An arginine on a loop, with both a positive charge and a long aliphatic stem to offer a partner, marks this site on a SIAH-type domain-containing protein from Malpighiales. The binder is a 65-residue minibinder with two helices. All structures and binding effects here come from calculation, not from experiment.

Target: MKYGCKETVSYSKECDHEKSCIYATCSCPVSGCSFVSSSKQLYSHLSSIHVGDVKHFEYDCKIPVSFTASKKFVVLQEKKEGVVFILNNALQIMGNVIAVSCIGPSSKGGYFYELSANSKGNGLIFRSFTPCFRSRADNPPSLRFLLVPGGFFGSGEKVTLDLCIWRKDAYSFHHPKQ

Starting binder: SEVEREFLRRKEAILDAIDEVSDLMYEAQDRGDIEAALEYNRQLDALIPQFVQLIDDYGAYLASQ

In silico complex, binder last:
């Protein structure tokens, strides 16, 4: 069901319009919340209603993200633009399968990101682009992930990753800040 | 500058290719075409290092100025 979309379009533009329409609905990713809105309204909703349930970050900066091995996801929101990302964590017998996605319209592709982990002199690194989905529930299994093998961290330790998501701006290019 | 314009041109071309292949990979996954999805994933594995190398090369160039 579309909310607030009033545009009349040609057949071919209708397909593109639905993918990139600012009126296309997105669902709030916070557990127990049923809020559904445009992506712009969703970003405002998270900033005002779910302040304590969201980890805030800035593009182009390396940030630590830490969570228990069984935690299913972390909701991330960029401080200036308000764009919402989901770090998904699937606990498997071989280890943790971790990937990042974006909540919002998919009109211009995803965001470049890097996940890294270091422990006991070993390092892991994975670089990819996020997909964009309309809700956390739409996030299908993916071939693009970081595998953190079981035992990579110490027994009982949290999964601790460094994450950097770069701005989409074609004119802006930075290495992650320390 | 000429170096900056060439960098931006190469960056845009690689990003366009990555975006297209990524869309194809997720579309293949959605329809259950695992062989196609794996092939597109292999293409991403070839493209993303080129993007990273381009960024690193330009960063080195800027540091040398």
């Amino acid at each position: 069901m579309k909310y607030g979309c009033k545009e009349t379009v040609s057949y071919s533009k209708e397909c593109d319009h639905e993918k990139s329409c600012i009126y296309a609905t997105c669902s709030c990713p916070v557990s127990g919340c049923s809020f559904v809105s445009s992506s712009k309204q969703l970003y405002s909703h998270l900033s005002s209603i779910h302040v304590g349930d969201v980890k805030h970050f800035e593009y182009d900066c390396k940030i630590p993200v830490s969570f228990t091995a069984s935690k299913k996801f972390v909701v991330l929101q960029e401080k200036k633009e308000g764009v919402v990302f989901i770090l998904n964590n699937a606990l498997q017998i071989m280890g943790n399968v971790i990937a990042v996605s974006c909540i919002g319209p998919s009109s211009k592709g995803g965001y470049f990101y890097e996940l890294s982990a270091n422990s006991k002199g070993n390092g892991l690194i994975f670089r990819s682009f996020t997909p964009c989905f309309r809700s956390r529930a739409d996030n299908p299994p993916s071939l693009r992930f970081l595998l953190v093998p079981g035992g990579f961290f110490g027994s009982g330790e949290k999964v601790t990753l460094d994450l950097c998501i770069w701005r989409k701006d074609a004119y802006s290019f930075h290495h992650p800040k320390q | 500058s000429e170096v900056e314009r060439e960098f931006l041109r190469r960056k845009e071309a690689i990003l366009d290719a990555i975006d297209e292949v990524s869309d194809l990979m997720y579309e293949a996954q959605d329809r259950g075409d695992i062989e196609a999805a794996l092939e597109y994933n292999r293409q991403l594995d070839a493209l993303i290092p080129q993007f990273v190398q381009l960024i690193d090369d330009y960063g080195a160039y800027l540091a040398s100025q």

Residues numbered above 100 are the target's, and all others are the binder's. Each mutant is built on and compared with the baseline, the best design so far.

Asp45, on the second helix, forms a salt bridge with that target arginine, Arg144. What does Asp45Glu do?

Prediction: Binding is unchanged, and the baseline stays. The longer glutamate keeps the bridge, so either acid seems to serve, although Leu44 loses contact with Arg144.

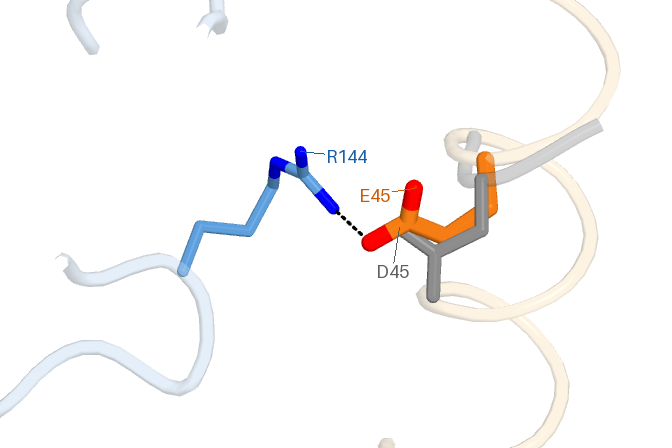
Asp45Glu beside Arg144, with the old side chain gray, the new one orange and target residues blue. Throughout, dashed lines are the polar contacts of just the one model drawn; only those that persist from model to model count as bonds in the text.

Ile48 packs against Ser128 and Phe129, while Asp30 grazes Pro140 and Asp56 grazes Phe173 and His175. How does Asp30Ile + Ile48Trp + Asp56Phe fare?

Prediction: Binding is greatly reduced, and no reliable complex emerges. Tryptophan may be too bulky against the target's strand, though the other mutations could share the blame.

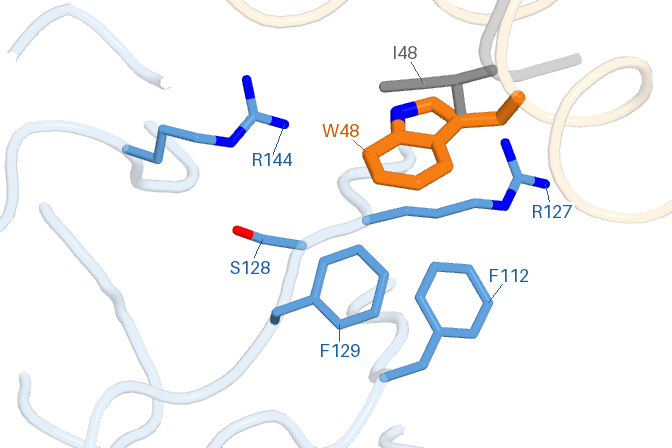
Ile48Trp with Phe112, Arg127, Ser128 and Phe129.

Tyr26 lies on Pro131 and hydrogen-bonds to Ser142, whereas Pro49 has no lasting target contact. What follows from Tyr26Met + Pro49Tyr?

Prediction: Binding is improved, and both mutations enter the baseline. Met26 packs on Pro140, while Tyr49 stays clear of the target. Flexible methionine may suit the proline-rich surface, or removing a proline may steady the second helix.

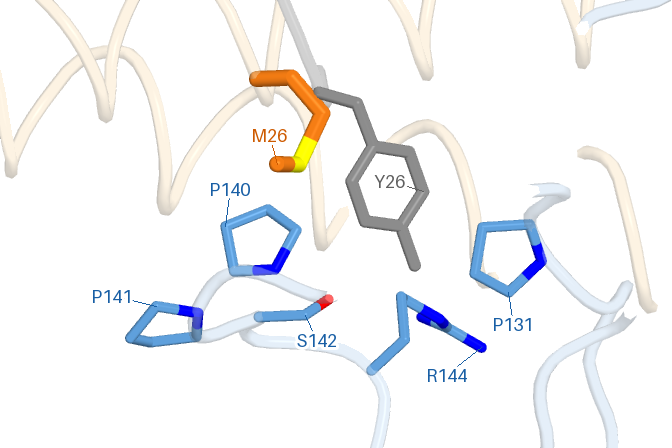
Tyr26Met near Pro131, Pro140 and Ser142.

Ile18 touches Phe129, and Phe51 meets Phe112, Phe129 and Phe173. Asn41 rests on Leu143 and hydrogen-bonds to Arg144. What about Ile18Leu + Asn41Val + Phe51Met?

Prediction: Affinity is far lower, with no dependable pose. Valine's side chain cannot hydrogen-bond and methionine lacks an aromatic face, so either loss could matter.

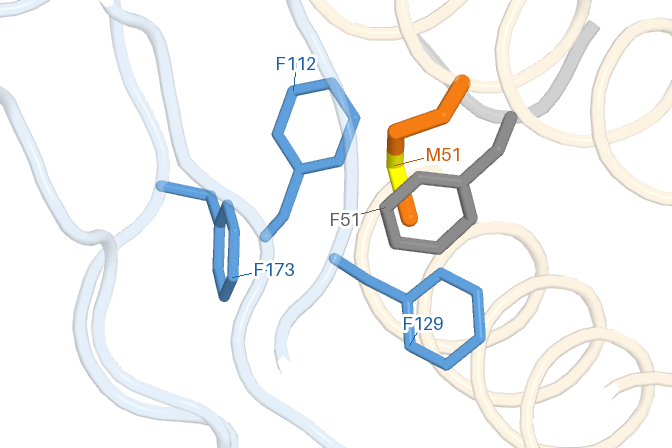
Phe51Met among Phe112, Phe129 and Phe173.

Leu38 and Asn41 both contact Leu143, Asn41 also bonds to Arg144, and Asp56 brushes Phe173. How does Leu38Tyr + Asn41Arg + Asp56Glu compare?

Prediction: Binding is reduced. Tyr38 and Arg41 still pack on Leu143, and Glu56 makes no stable contact. Arg41 bonds to the Leu143 backbone instead of Arg144, probably a poor trade that also brings like charges together.

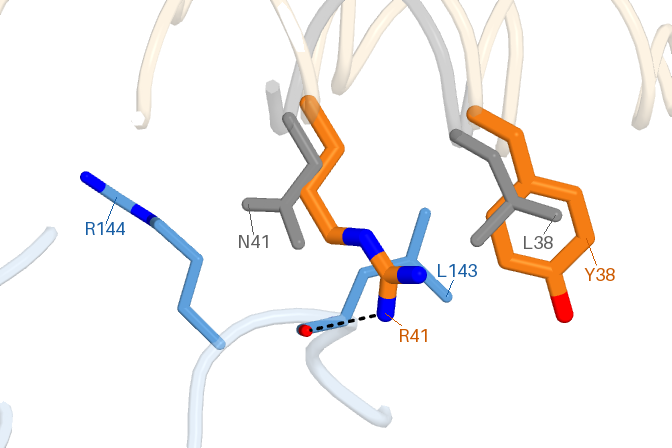
Asn41Arg and Leu38Tyr beside Leu143 and Arg144.

Met25, on the first helix, lies against Leu143 and Arg144, the same pair that Asn41 contacts. What is the effect of Met25Leu + Asn41Gln?

Prediction: The pair weakens binding sharply, leaving no trustworthy pose. Both mutations are conservative, which suggests that this loop is sensitive to side-chain branching or length.

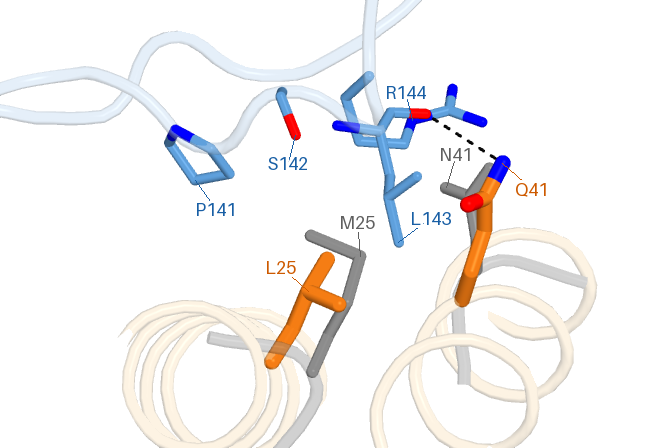
Asn41Gln and Met25Leu near Leu143 and Arg144.

Lys11 and Gln29 hydrogen-bond to the backbone of Lys168 and Pro141 respectively, and Phe51 sits among the target's phenylalanines. What happens with Lys11Arg + Gln29Leu + Phe51Leu?

Prediction: Affinity is much lower, and the binder finds no convincing placement. Losing the Gln29 amide or the Phe51 ring could explain this, though arginine may contribute too.

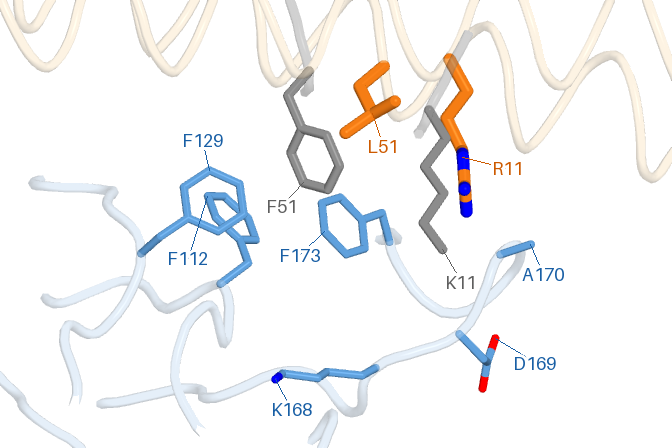
Lys11Arg and Phe51Leu with Phe112, Phe129, Lys168 and Phe173.

Asp16 pairs with Lys108, Lys11 bonds to the Lys168 backbone, and Met25 covers Leu143 and Arg144. Where does Lys11Glu + Asp16Asn + Met25Lys lead?

Prediction: Binding is severely reduced, without a credible complex. The mutant removes a hydrogen-bond donor, neutralizes a salt-bridge partner and puts a positive charge near Arg144, each a plausible cost.

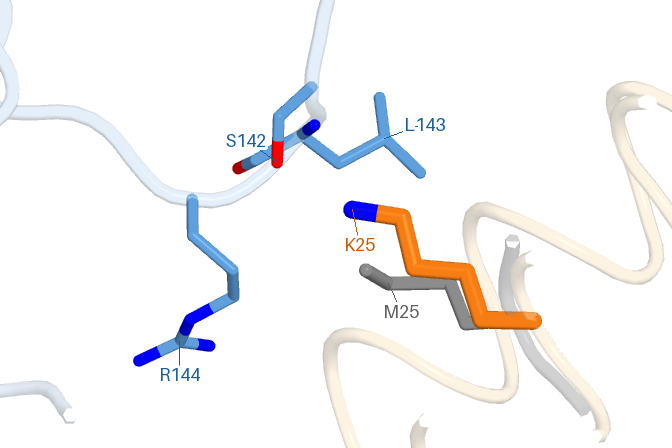
Met25Lys near Leu143 and Arg144, with the mutant laid onto the earlier design's pose.

Leu15 packs on Phe129, Asn41 contacts Leu143 and Arg144, and Ile55 lies along Tyr171, Ser172 and Phe173. What does Leu15Tyr + Asn41Ser + Ile55Met do?

Prediction: The combination strengthens binding and becomes the baseline. Tyr15 keeps the Phe129 contact, Ser41 hydrogen-bonds to Arg144 through both backbone and side chain, and Met55 also reaches Ala170. Glu4 now bonds to Tyr171. A small polar residue may let Arg144 approach closely, but no mutation can be credited alone.

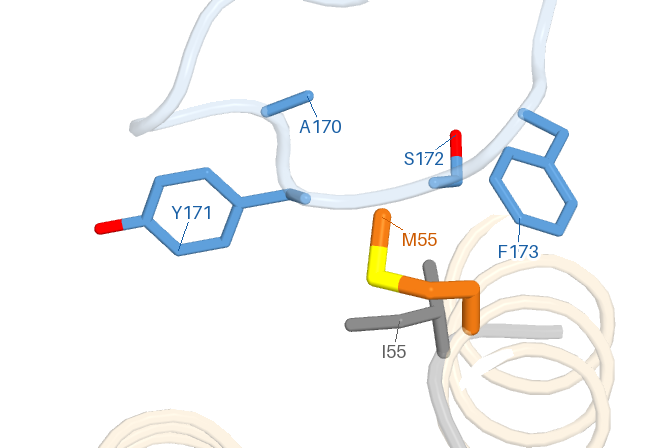
Ile55Met beside Ala170, Tyr171, Ser172 and Phe173.

Glu12 forms a salt bridge with Lys108, and Ser41 holds Arg144. How does Glu12Leu + Ser41Ala perform?

Prediction: Affinity is far lower. The binder shifts, Leu12 lands on Ala170, and Ala41 only skims Leu143. Two polar anchors disappear together, so smallness alone may not suffice at position 41.

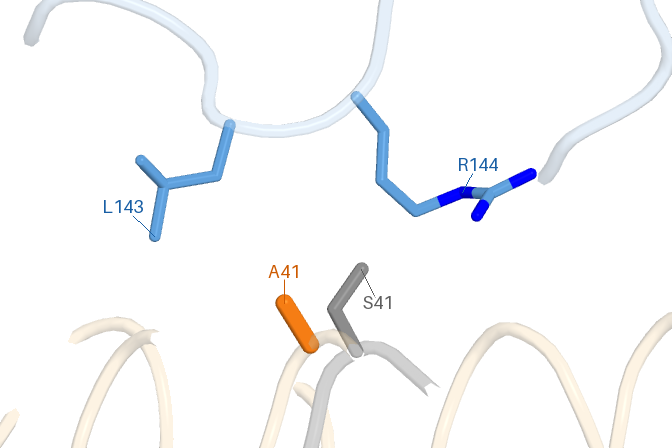
Ser41Ala beside Leu143 and Arg144.

Asp16 bridges to Lys108, Leu44 leans on Arg144, and Val52 touches Phe112 and Phe173. What comes of Asp16Glu + Leu44Lys + Val52Ile?

Prediction: Binding is essentially unchanged, so the baseline stands. Glu16 packs on Lys108 without the bridge, Lys44 touches Arg144 despite their like charges, and Ile52 keeps both aromatic partners. New contacts from Tyr15 to Gly109 and Asp56 to Phe173 may offset the poorer electrostatics.

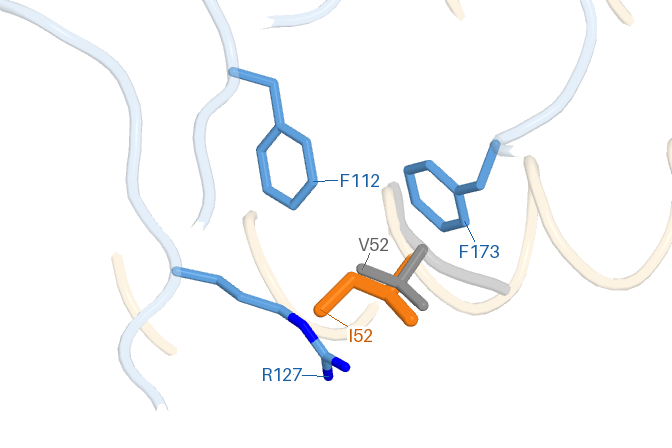
Val52Ile with Phe112, Arg127 and Phe173.

Leu8 and Tyr58 both pack on Tyr171, and Asp56 lightly touches Phe173. What about Leu8Thr + Asp56Asn + Tyr58Glu?

Prediction: Binding is reduced. None of the new residues holds a target contact, and Glu4 and Phe7 also release Tyr171. Polar replacements probably cover that ring poorly in this pose.

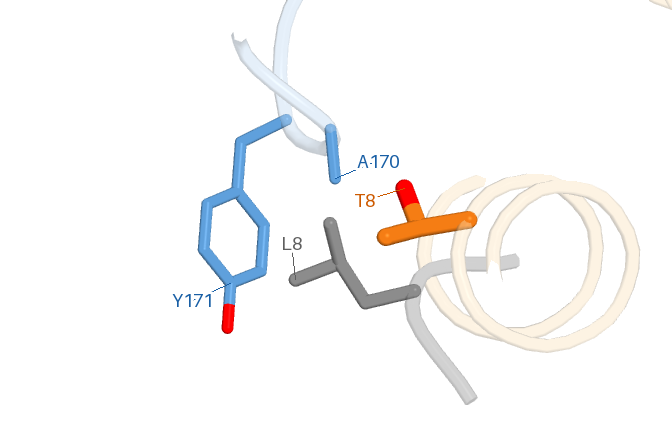
Leu8Thr near Ala170 and Tyr171.

Glu4 packs on and hydrogen-bonds to Tyr171, while Met55 spans Ala170 to Phe173. What is the result of Glu4Asp + Met55Pro?

Prediction: This mutant weakens binding greatly. The pose moves, neither new residue engages the target, and Lys11 loses its bond to Lys168. Proline likely distorts the second helix, and aspartate has less reach.

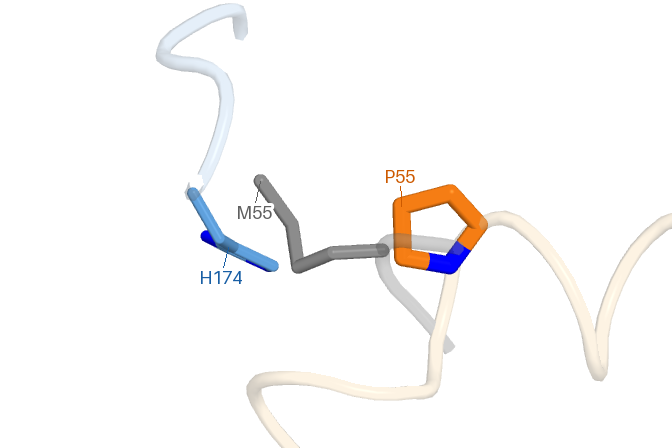
Met55Pro near His174, with the old binder laid onto the new pose.

Ile18 rests on Gly109 and Phe129, Tyr58 packs on Tyr171, and Leu62 just reaches that ring. How does Ile18Asn + Tyr58Val + Leu62Met compare?

Prediction: Affinity is about the same, and nothing is carried forward. In a shifted pose, Asn18 retains Phe129, Val58 meets Phe173 and Met62 has no steady partner. Fresh contacts, including Ile48 on Phe112, may compensate for those lost at Tyr171.

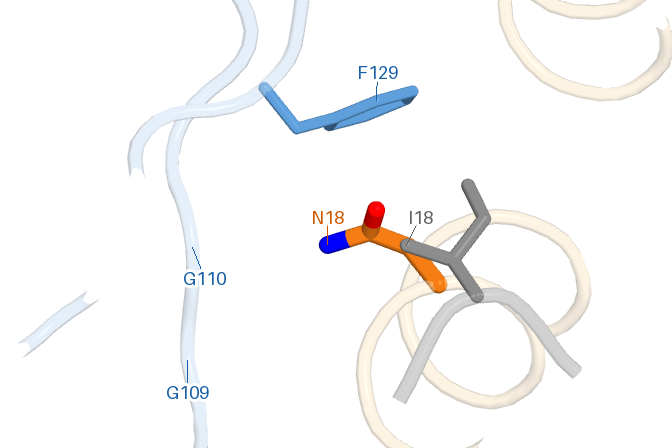
Ile18Asn beside Gly109, Gly110 and Phe129.

With Ile18 still against Gly109 and Phe129 in the baseline, what does Ile18Ala do alone?

Prediction: Binding is improved, and Ala18 joins the baseline. The binder resettles with Ala18 on Phe112 and Phe129, Ile14 on Phe112, and Lys11 bonded to the Arg167 backbone, while Glu4 and Phe7 leave Tyr171. A lone methyl group probably lets the helix sit closer to the phenylalanines while staying nonpolar, which neither leucine nor asparagine offers.

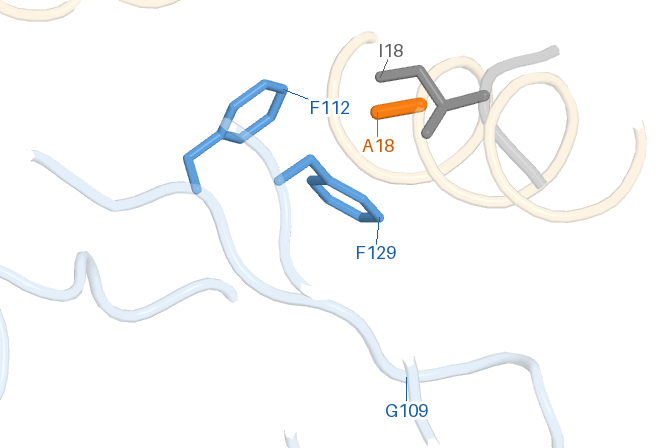
Ile18Ala with Gly109, Phe112 and Phe129.

Lys11 now bonds to Arg167 and packs on Lys168, Ser22 touches Phe129, and Ile48 contacts Phe112, Arg127 and Ser128. What follows from Lys11Gln + Ser22Leu + Ile48Val?

Prediction: Affinity is lower. The binder moves, placing Gln11 on Phe173, Leu22 on Phe129, and Val48 on Phe112, Arg127 and Phe129. Tyr15 trades its bonds to the Phe112 and Trp166 backbone for one to Arg167. Leucine may push the helix out of its close fit.

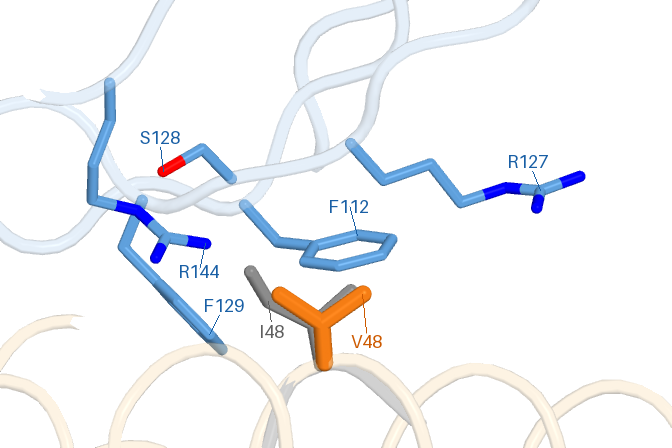
Lys11Gln + Ser22Leu + Ile48Val, shown at Ile48Val with Phe112, Arg127, Ser128 and Phe129.

Asp23 hydrogen-bonds to Ser107 and pairs with Lys108, Leu44 packs on Phe129 and Arg144, and Lys11 holds the Arg167 backbone. What about Lys11Tyr + Asp23His + Leu44Phe?

Prediction: Binding is drastically reduced, and no pose is reliable. Three rings may crowd the interface, and histidine cannot supply the negative charge that Lys108 pairs with.

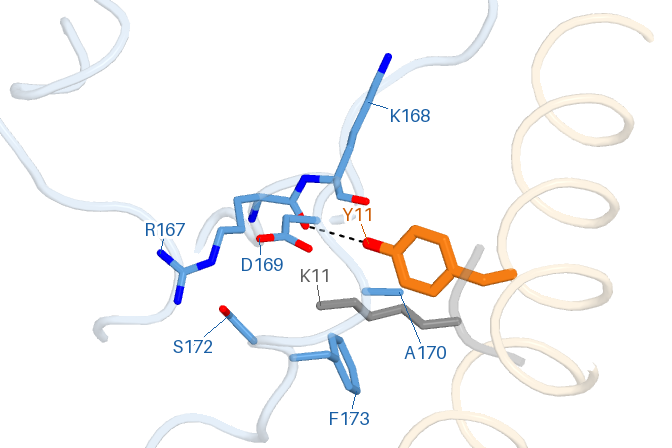
Lys11Tyr near Arg167, Lys168 and Phe173.

Glu20 forms a salt bridge with Lys108, while Gln29 bonds to the Pro141 backbone and touches Leu143. What does Glu20Ala + Gln29Arg do?

Prediction: The pair weakens binding substantially. Arg29 keeps glutamine's contacts and adds Pro140, but Ala20 has no partner, and the shifted binder pulls Ile14 and Ala18 off Phe112. The lost salt bridge is a likely cause, though it is not isolated.

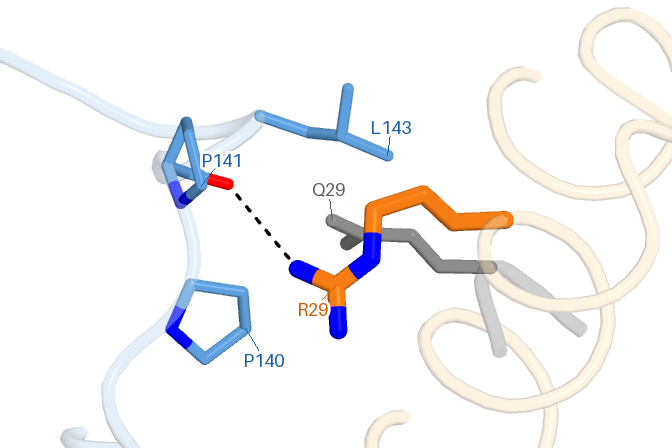
Gln29Arg beside Pro140, Pro141 and Leu143.

The best design carries Leu15Tyr + Ile18Ala + Tyr26Met + Asn41Ser + Pro49Tyr + Ile55Met. Its predicted affinity is far higher than the starting binder's, and its interface is modelled with confidence.

Final binder: SEVEREFLRRKEAIYDAADEVSDLMMEAQDRGDIEAALEYSRQLDALIYQFVQLMDDYGAYLASQ

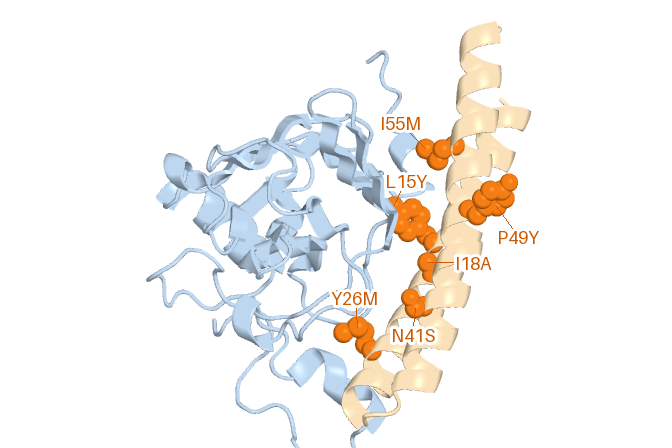
The final complex, with the target pale blue, the binder pale orange and side chains that differ from the start as orange spheres.

The predictions favor a close nonpolar fit over the target's Phe112 and Phe129: alanine at binder position 18, the only gain traced to a single mutation, surrounded by Ile14, Tyr15, a small Ser22, Ile48 and an aromatic Phe51. Tyr15 also hydrogen-bonds to the target backbone, as do Lys11, Asp19 and Gln29. Around Arg144, they favor a small polar residue at 41, either acid at 45 and methionine at 25, with Met26 on the nearby prolines. Lys108 is best met by acids, notably at 20 and 23.

The predictions argue against extra bulk at 18, 22, 41 or 48, replacing Lys11 or Phe51, removing the acids facing Lys108, and proline within the second helix. These cautions come from combined mutations, so they are less certain for any single position.